Designing a minibinder against a Brevibacillus BC1872 family protein

The target is a BC1872 family protein from Brevibacillus.

Target sequence: MTEQQIIKTLATKVMGWRIDTPYWSKKTVWVKSSTQYDWIENWNPLENIADAWMIVEKFKNGDPILRAKFAVFLPVLIYEIEPKAICEAAMKVVEM

Starting binder sequence: SEEEMRRPRARTIRMVERTLAGLVRLANRIVAAAGPGNKRVIRPVKRPAKGVQDTLLRILDALP

Predicted complex (target, then binder):
């Protein structure tokens, strides 16, 4: 998978966001809620720890079985919990 | 009853999470003893062993 496809999968499958290209905008956005939109380039959990941590929080506050599965795939050493490791763990849960 | 099934399910999930926490503590002790530059020791303990991962996932998959 390309990095763009990974980001799209995590945004839609983990965060529950929808992709759209509104008529008034020629750019693609994440539809986060009925009132929240963001340019697709403004969220990159592969490179940005704050963006990756949104994935962590989603699992933490979500289904306990999925939370536990996510934890199984994370590194056990805290210094190895980097943006890409978070995304990899999340992708492994999504692909199950 | 659903509550009776919910209690063993929650207990099992907590057991999996406590197992992972124990692995975190063990890995940290191993790294502290070996030093952070000793990649021969550190690399195998970065993640749970595949057999451990597979066992924990099977336990979670068996839950209702």
């Amino acid at each position: 998978m390309t990095e763009q496809q990974i980001i799209k999968t995590l945004a839609t499958k983990v965060m529950g966001w929808r992709i759209d290209t509104p008529y008034w905008s020629k750019k693609t956005v994440w539809v986060k809620s009925s009132t929240q939109y963001d340019w697709i380039e403004n969220w990159n959990p592969l490179e940005n720890i704050a963006d990756a941590w949104m994935i962590v929080e989603k699992f933490k506050n979500g289904d306990p079985i999925l939370r536990a599965k996510f934890a199984v795939f994370l590194p056990v050493l805290i210094y190895e919990i980097e943006p890409k490791a978070i995304c990899e763990a999340a992708m492994k849960v999504v692909e199950m | 009853s659903e509550e009776e099934m919910r209690r063993p399910r929650a207990r099992t999930i907590r057991m999996v999470e406590r197992t992972l926490a124990g692995l975190v503590r063990l890995a940290n002790r191993i790294v502290a003893a070996a030093g952070p530059g000793n990649k021969r020791v550190i690399r195998p303990v970065k993640r749970p062993a595949k057999g451990v991962q597979d066992t924990l996932l099977r336990i979670l998959d068996a839950l209702p």

All structures and outcomes described here are computed predictions that have not been checked by experiment.

Is the L60Y mutant a stronger or weaker binder than the starting design, our first baseline? Much weaker, the prediction says. Leu60, on the binder's second helix, rests against target Ala68 and Lys69. With tyrosine there, no reliable bound arrangement emerges, which suggests that the spot suits leucine better than a long aromatic side chain.

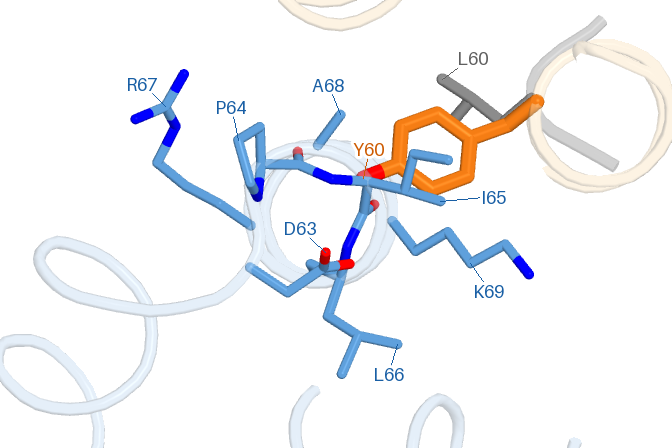
L60Y overlaid on the baseline pose, with the old side chain gray, the new one orange and target residues, including Ala68 and Lys69, blue. Each close-up shows one of several predicted models, with close polar atoms joined by dashes; only those that persist from model to model count as bonds in the text.

Is R47M/L60W bad news for binding? Yes, it is predicted to be very bad news. Binder Arg47 hydrogen-bonds to the backbone of target Phe73, touches Pro75 and forms a salt bridge with Glu88. Methionine cannot replace those polar links, and tryptophan may crowd the site Leu60 fills. The mutant cannot be placed with confidence, and either substitution could be responsible.

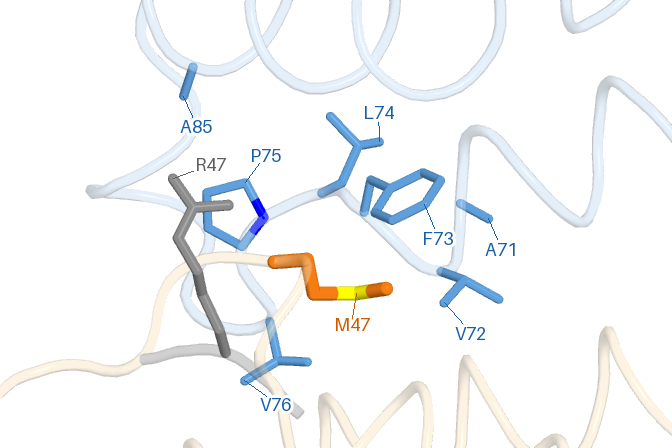
R47M overlaid on the baseline pose, near target Phe73, Leu74 and Pro75.

After I13M, does the binder attach better than before? No, it is expected to attach less well. Ile13, on the binder's first helix, lies against target Pro64 and Ile65. The mutant has no dependable pose. Methionine is also hydrophobic, so the stiffer, branched shape of isoleucine may be what matters.

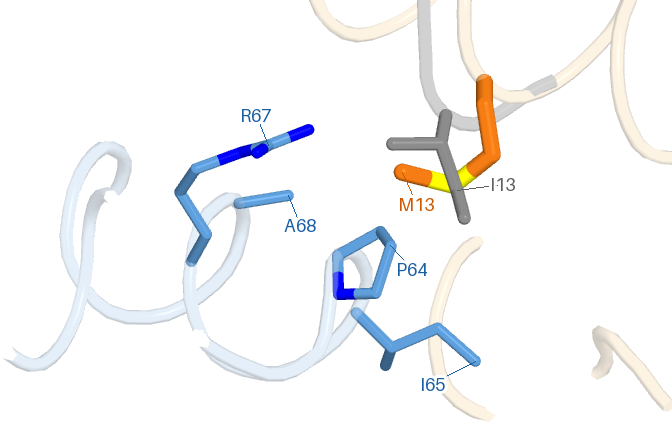
I13M beside target Pro64 and Ile65.

Does V45M/D61I reduce affinity for the target? Yes, predicted affinity falls sharply. Binder Val45 only grazes target Val76 and Leu77, whereas binder Asp61 forms a salt bridge with target Lys69. Isoleucine offers that lysine no polar partner, a plausible cost, but the bound structure is uncertain and the methionine may share the blame.

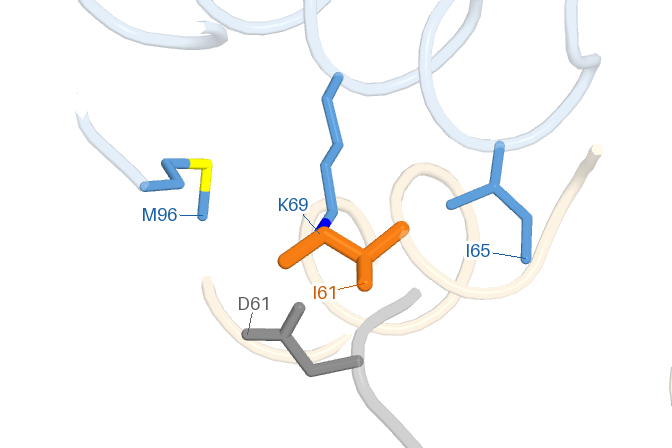
D61I overlaid on the baseline pose, near target Ile65, Lys69 and Met96.

Any binding penalty from N28D? None is predicted, and no bonus either. Binder Asn28 just brushes target Leu77, and aspartate makes no lasting contact. In this design the position seems too peripheral for the added charge to matter, and the baseline stays as it is.

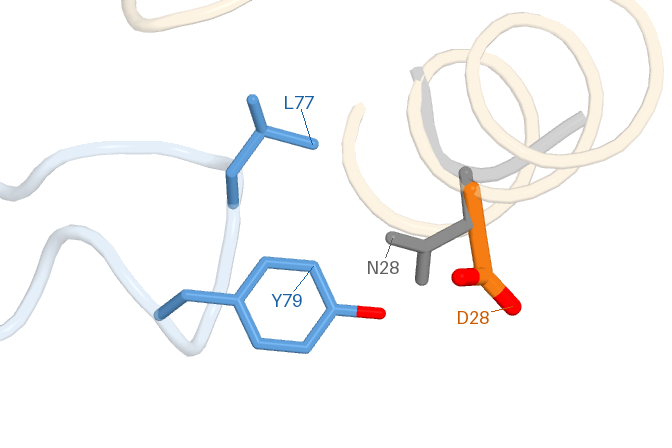
N28D with target Leu77 and Tyr79.

So if I introduce Q53Y, does binding go down? Yes, computed binding drops. Binder Gln53 both leans on target Val72 and hydrogen-bonds to its backbone. Tyrosine yields no convincing complex, perhaps because its rigid ring cannot bring a hydrogen-bond donor to the same place.

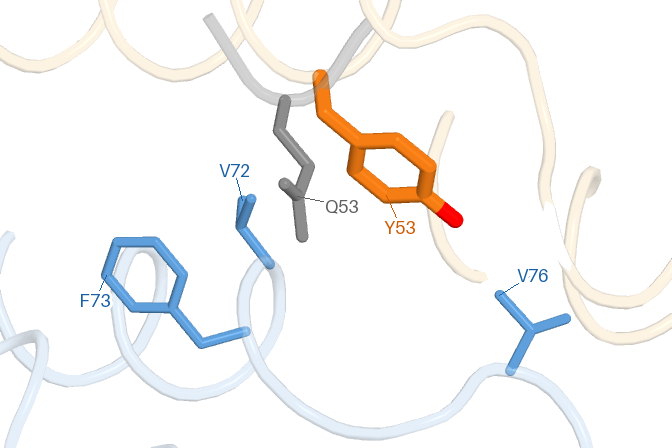
Q53Y near target Val72, Phe73 and Val76.

Is N28D/D61N a stronger or weaker binder than the baseline? Neither: it is predicted to be about on par and is not kept. Binder position 28 still skims target Leu77, while binder Asn61 replaces the salt bridge to target Lys69 with a hydrogen bond. Binder Val45 also takes over from Lys46 against target Leu77. A neutral polar partner appears to be enough for target Lys69.

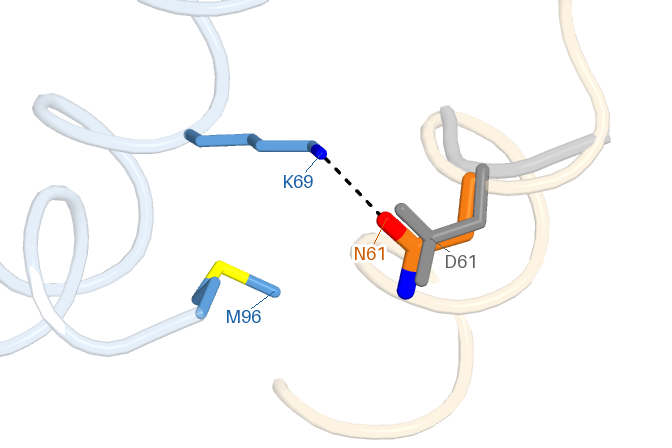
D61N with target Lys69 and Met96.

May I ask whether L60R is bad news for binding? Yes, modelled binding is far worse. Arginine puts a positive charge where binder Leu60 meets target Ala68 and Lys69, and no trustworthy pose results. Repulsion from the lysine may contribute, but tyrosine also fares badly here, so loss of leucine's compact hydrophobic fit is the more general explanation.

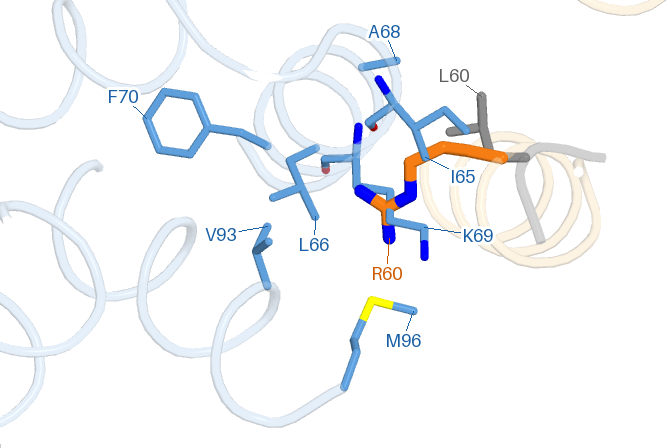
L60R overlaid on the baseline pose, near target Ile65, Ala68 and Lys69.

Could you say whether the binder attaches better after V31L/Q53N? No, it is predicted to attach far less well. Binder Val31 sits against target Leu77, where leucine adds bulk, and asparagine may be too short to reach the target Val72 backbone as binder Gln53 does. The complex is unresolved, and the two effects cannot be separated.

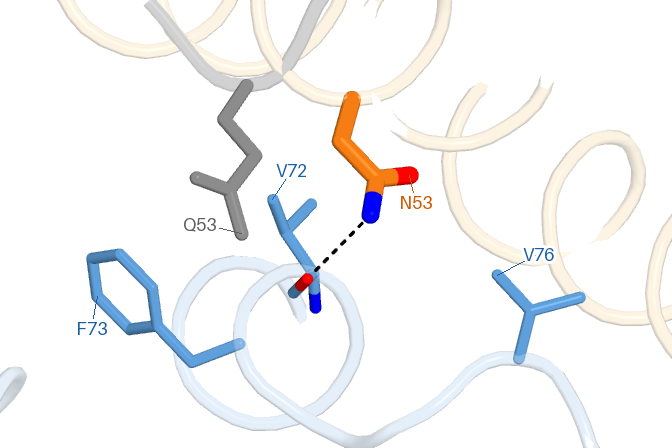
Q53N near target Val72, Phe73 and Val76.

Does I42E reduce the binder's affinity? No, it greatly raises predicted affinity, and this mutant becomes the baseline. Ile42, on the binder's second helix, hardly reaches target Leu77. Glutamate settles against Leu77 and Tyr79 and hydrogen-bonds to the tyrosine. This apparently outweighs both the nearby like charge of target Glu80 and the loss of the salt bridge between that residue and binder Lys46.

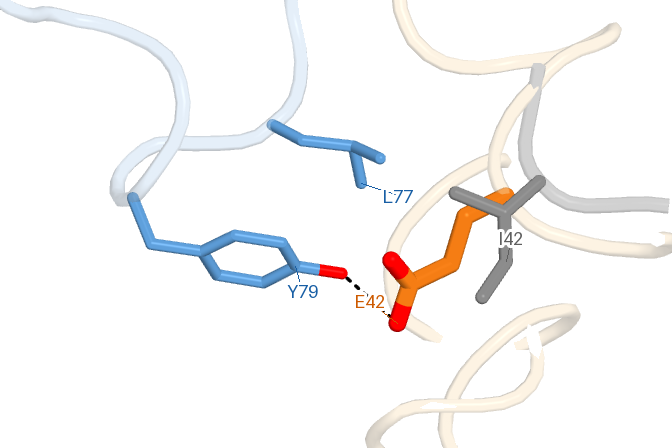
I42E beside target Leu77 and Tyr79.

Any binding penalty from V24W/Q53R? Yes, a penalty is predicted. Binder Trp24 retains valine's contact with target Val76, adds a hydrogen bond to its backbone and reaches Ile78. Binder Arg53 keeps glutamine's links to target Val72 and also bonds to the Leu74 backbone, while binder Asn28 engages target residues 76 to 78. However, binder Glu42 stops packing against target Tyr79, and binder Lys46 loses its backbone bond to target Val76 and its packing against Glu80. The gains may come at the cost of a poorer fit nearby.

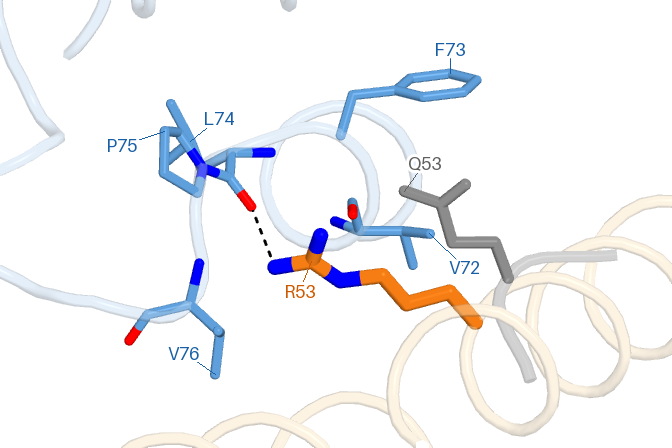
Q53R near target Val72, Leu74 and Val76.

If I introduce A10R/N38S, does binding go down? Yes, it drops steeply in the prediction. Neither binder position, 10 in the first helix or 38 in a loop, holds a stable contact with the target before or after. The contacts do not explain this result.

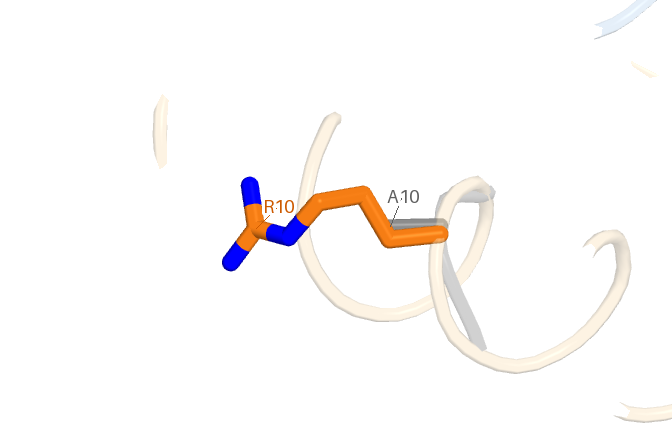
A10R, with no target residue close enough to be drawn.

Is P8R a stronger or weaker binder than the baseline? Neither, with computed binding about the same. Replacing proline can help a helix, but binder position 8 has no persistent target contact with either side chain. The substitution is not carried forward.

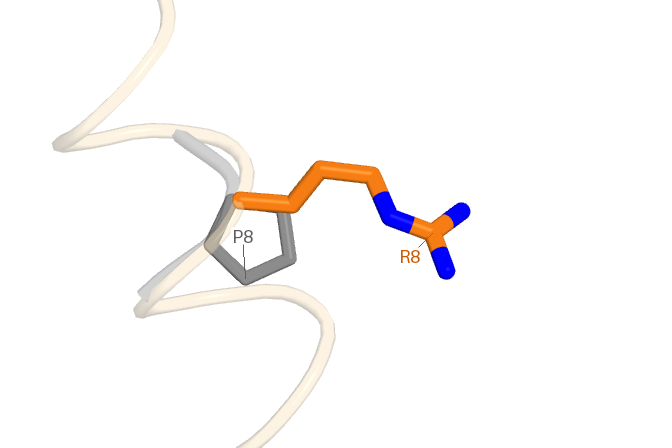
P8R, with no target residue near enough to show.

Is L20N bad news for binding? No, it is predicted to be good news, and it joins I42E in the baseline. Binder Leu20 lies against target Ala71 and Val72; asparagine keeps the Val72 contact and hydrogen-bonds to the Ala71 backbone. Binder Glu17 now touches target Ala68, and binder Asn28 bonds to the target Val76 backbone and meets Leu77. In exchange, binder Val24 and Lys46 release target Val76, and Lys46 stops packing against target Glu80. A small amide seems to suit the accessible backbone here.

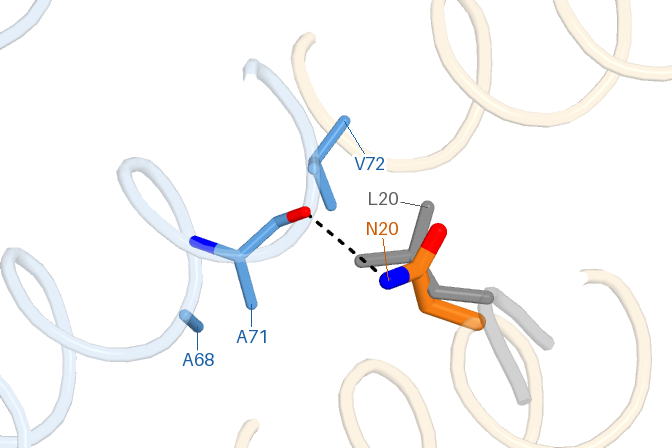
L20N beside target Ala68, Ala71 and Val72.

After N20L/L57W, does the binder attach better? No, it is expected to attach much less well. Restoring binder Leu20 removes the bond to target Ala71 and largely undoes the accompanying rearrangement. Binder Trp57 keeps leucine's contacts with target Lys69 and Phe73 but trades Val72 for Val93 and Met96. Binder Arg9 regains a salt bridge with target Asp63, evidently not enough to compensate. The reversal at position 20 probably explains part of the loss, and the bulky ring may add to it.

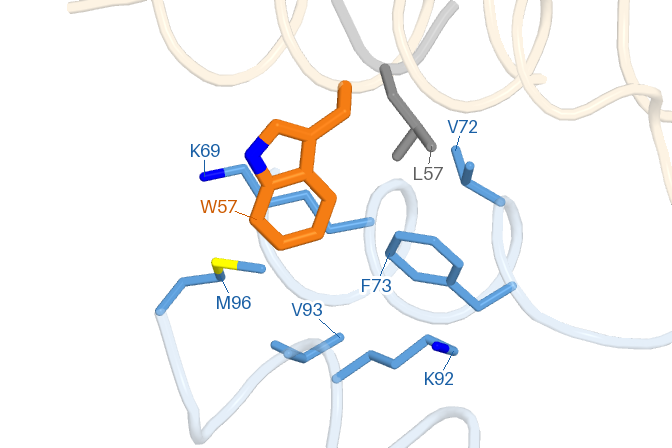
L57W among target Lys69, Val72, Phe73, Val93 and Met96.

Does E42Q reduce affinity? Yes, it lowers modelled affinity. Binder Gln42 still touches target Leu77 but lacks glutamate's hydrogen bond to Tyr79, and the backbone of binder Gly37 loses its bond to that tyrosine too. The carboxylate, a better hydrogen-bond acceptor, seems worth keeping even next to target Glu80.

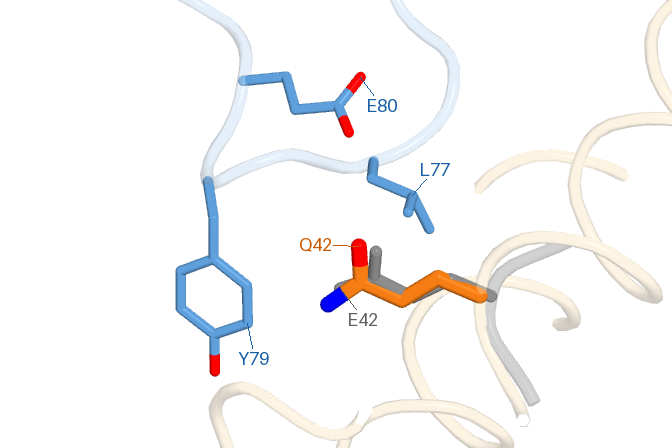
E42Q with target Leu77, Tyr79 and Glu80.

Any binding penalty from N20F/L57E? Yes, a large predicted one. Phenylalanine cannot make the side-chain hydrogen bond from binder Asn20 to target Ala71, and glutamate puts a charge where binder Leu57 covers target Val72 and Phe73. Either could explain why the mutant finds no well-defined place on the target.

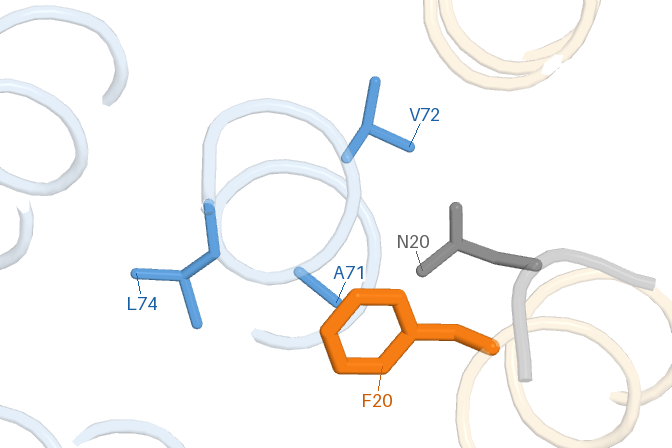
N20F near target Ala71, Val72 and Leu74.

So with G22R/Q53K, does binding go down? No, predicted binding goes up, and both substitutions enter the baseline. Binder position 22 has no regular target contact before or after. Binder Lys53 preserves glutamine's links to target Val72, adds a hydrogen bond to the Leu74 backbone and lies against Val76, which binder Leu23, Val24 and Ala27 now also touch. Lysine's flexible stem and donor tip look well suited to this stretch, though neither substitution is tested alone.

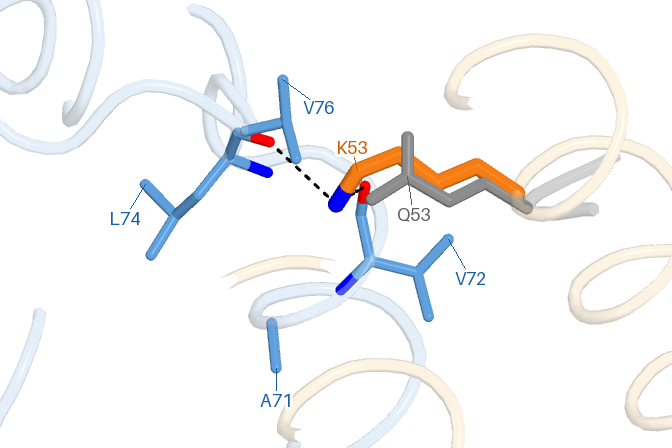
Q53K beside target Val72, Leu74 and Val76.

Is V31S/G37W a stronger or weaker binder than the baseline? Weaker, by prediction. Binder Val31 nestles against target Leu77 and Tyr79, which the smaller, polar serine scarcely reaches. In the binder's loop, Trp37 loses glycine's faint contact with target Tyr79, and Pro36 comes away from it too. Lost hydrophobic packing, an altered loop shape or both may be the cause.

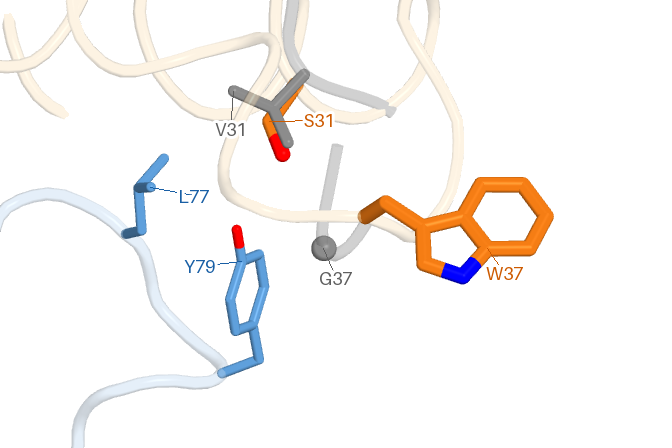
V31S/G37W with target Leu77 and Tyr79.

Which design comes out best overall? It is L20N/G22R/I42E/Q53K, predicted to bind far better than the starting design, with a confidently modelled interface.

Final binder sequence: SEEEMRRPRARTIRMVERTNARLVRLANRIVAAAGPGNKRVERPVKRPAKGVKDTLLRILDALP

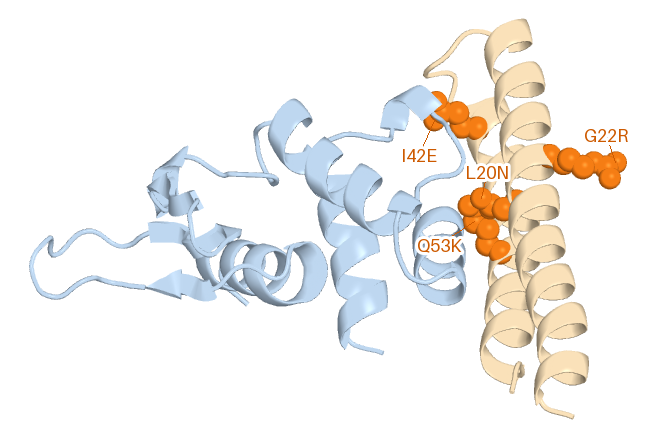
The final complex, with the target pale blue, the binder pale orange and the side chains of L20N/G22R/I42E/Q53K as orange spheres.

What does this target want from a binder? The predictions favor hydrophobic packing combined with hydrogen bonds to the target backbone between Ala71 and Ile78. Binder Asn20, Asn28 and Lys53 supply those bonds, while binder Leu23, Val24, Ala27 and Ala49 surround target Val76. At target Leu77 and Tyr79, they favor a carboxylate at binder position 42, supported by the nonpolar Val31 and Pro36.

Along the target helix from Pro64 to Phe73, the favored design keeps branched aliphatic side chains at binder positions 13, 56, 57, 60 and 63. Binder Glu17, Lys46 and Asp61 pair with target Arg67, Glu80 and Lys69 respectively, although a neutral amide appears tolerable at 61.

The predictions argue against tyrosine or arginine at binder position 60, methionine at 13, tyrosine at 53 and glutamine at 42. Paired substitutions suggest, less firmly, avoiding aromatic residues at 20, 24, 37 and 57, a charge at 57, a shorter side chain at 53, a hydrophobic one at 61, and leucine or serine in place of Val31.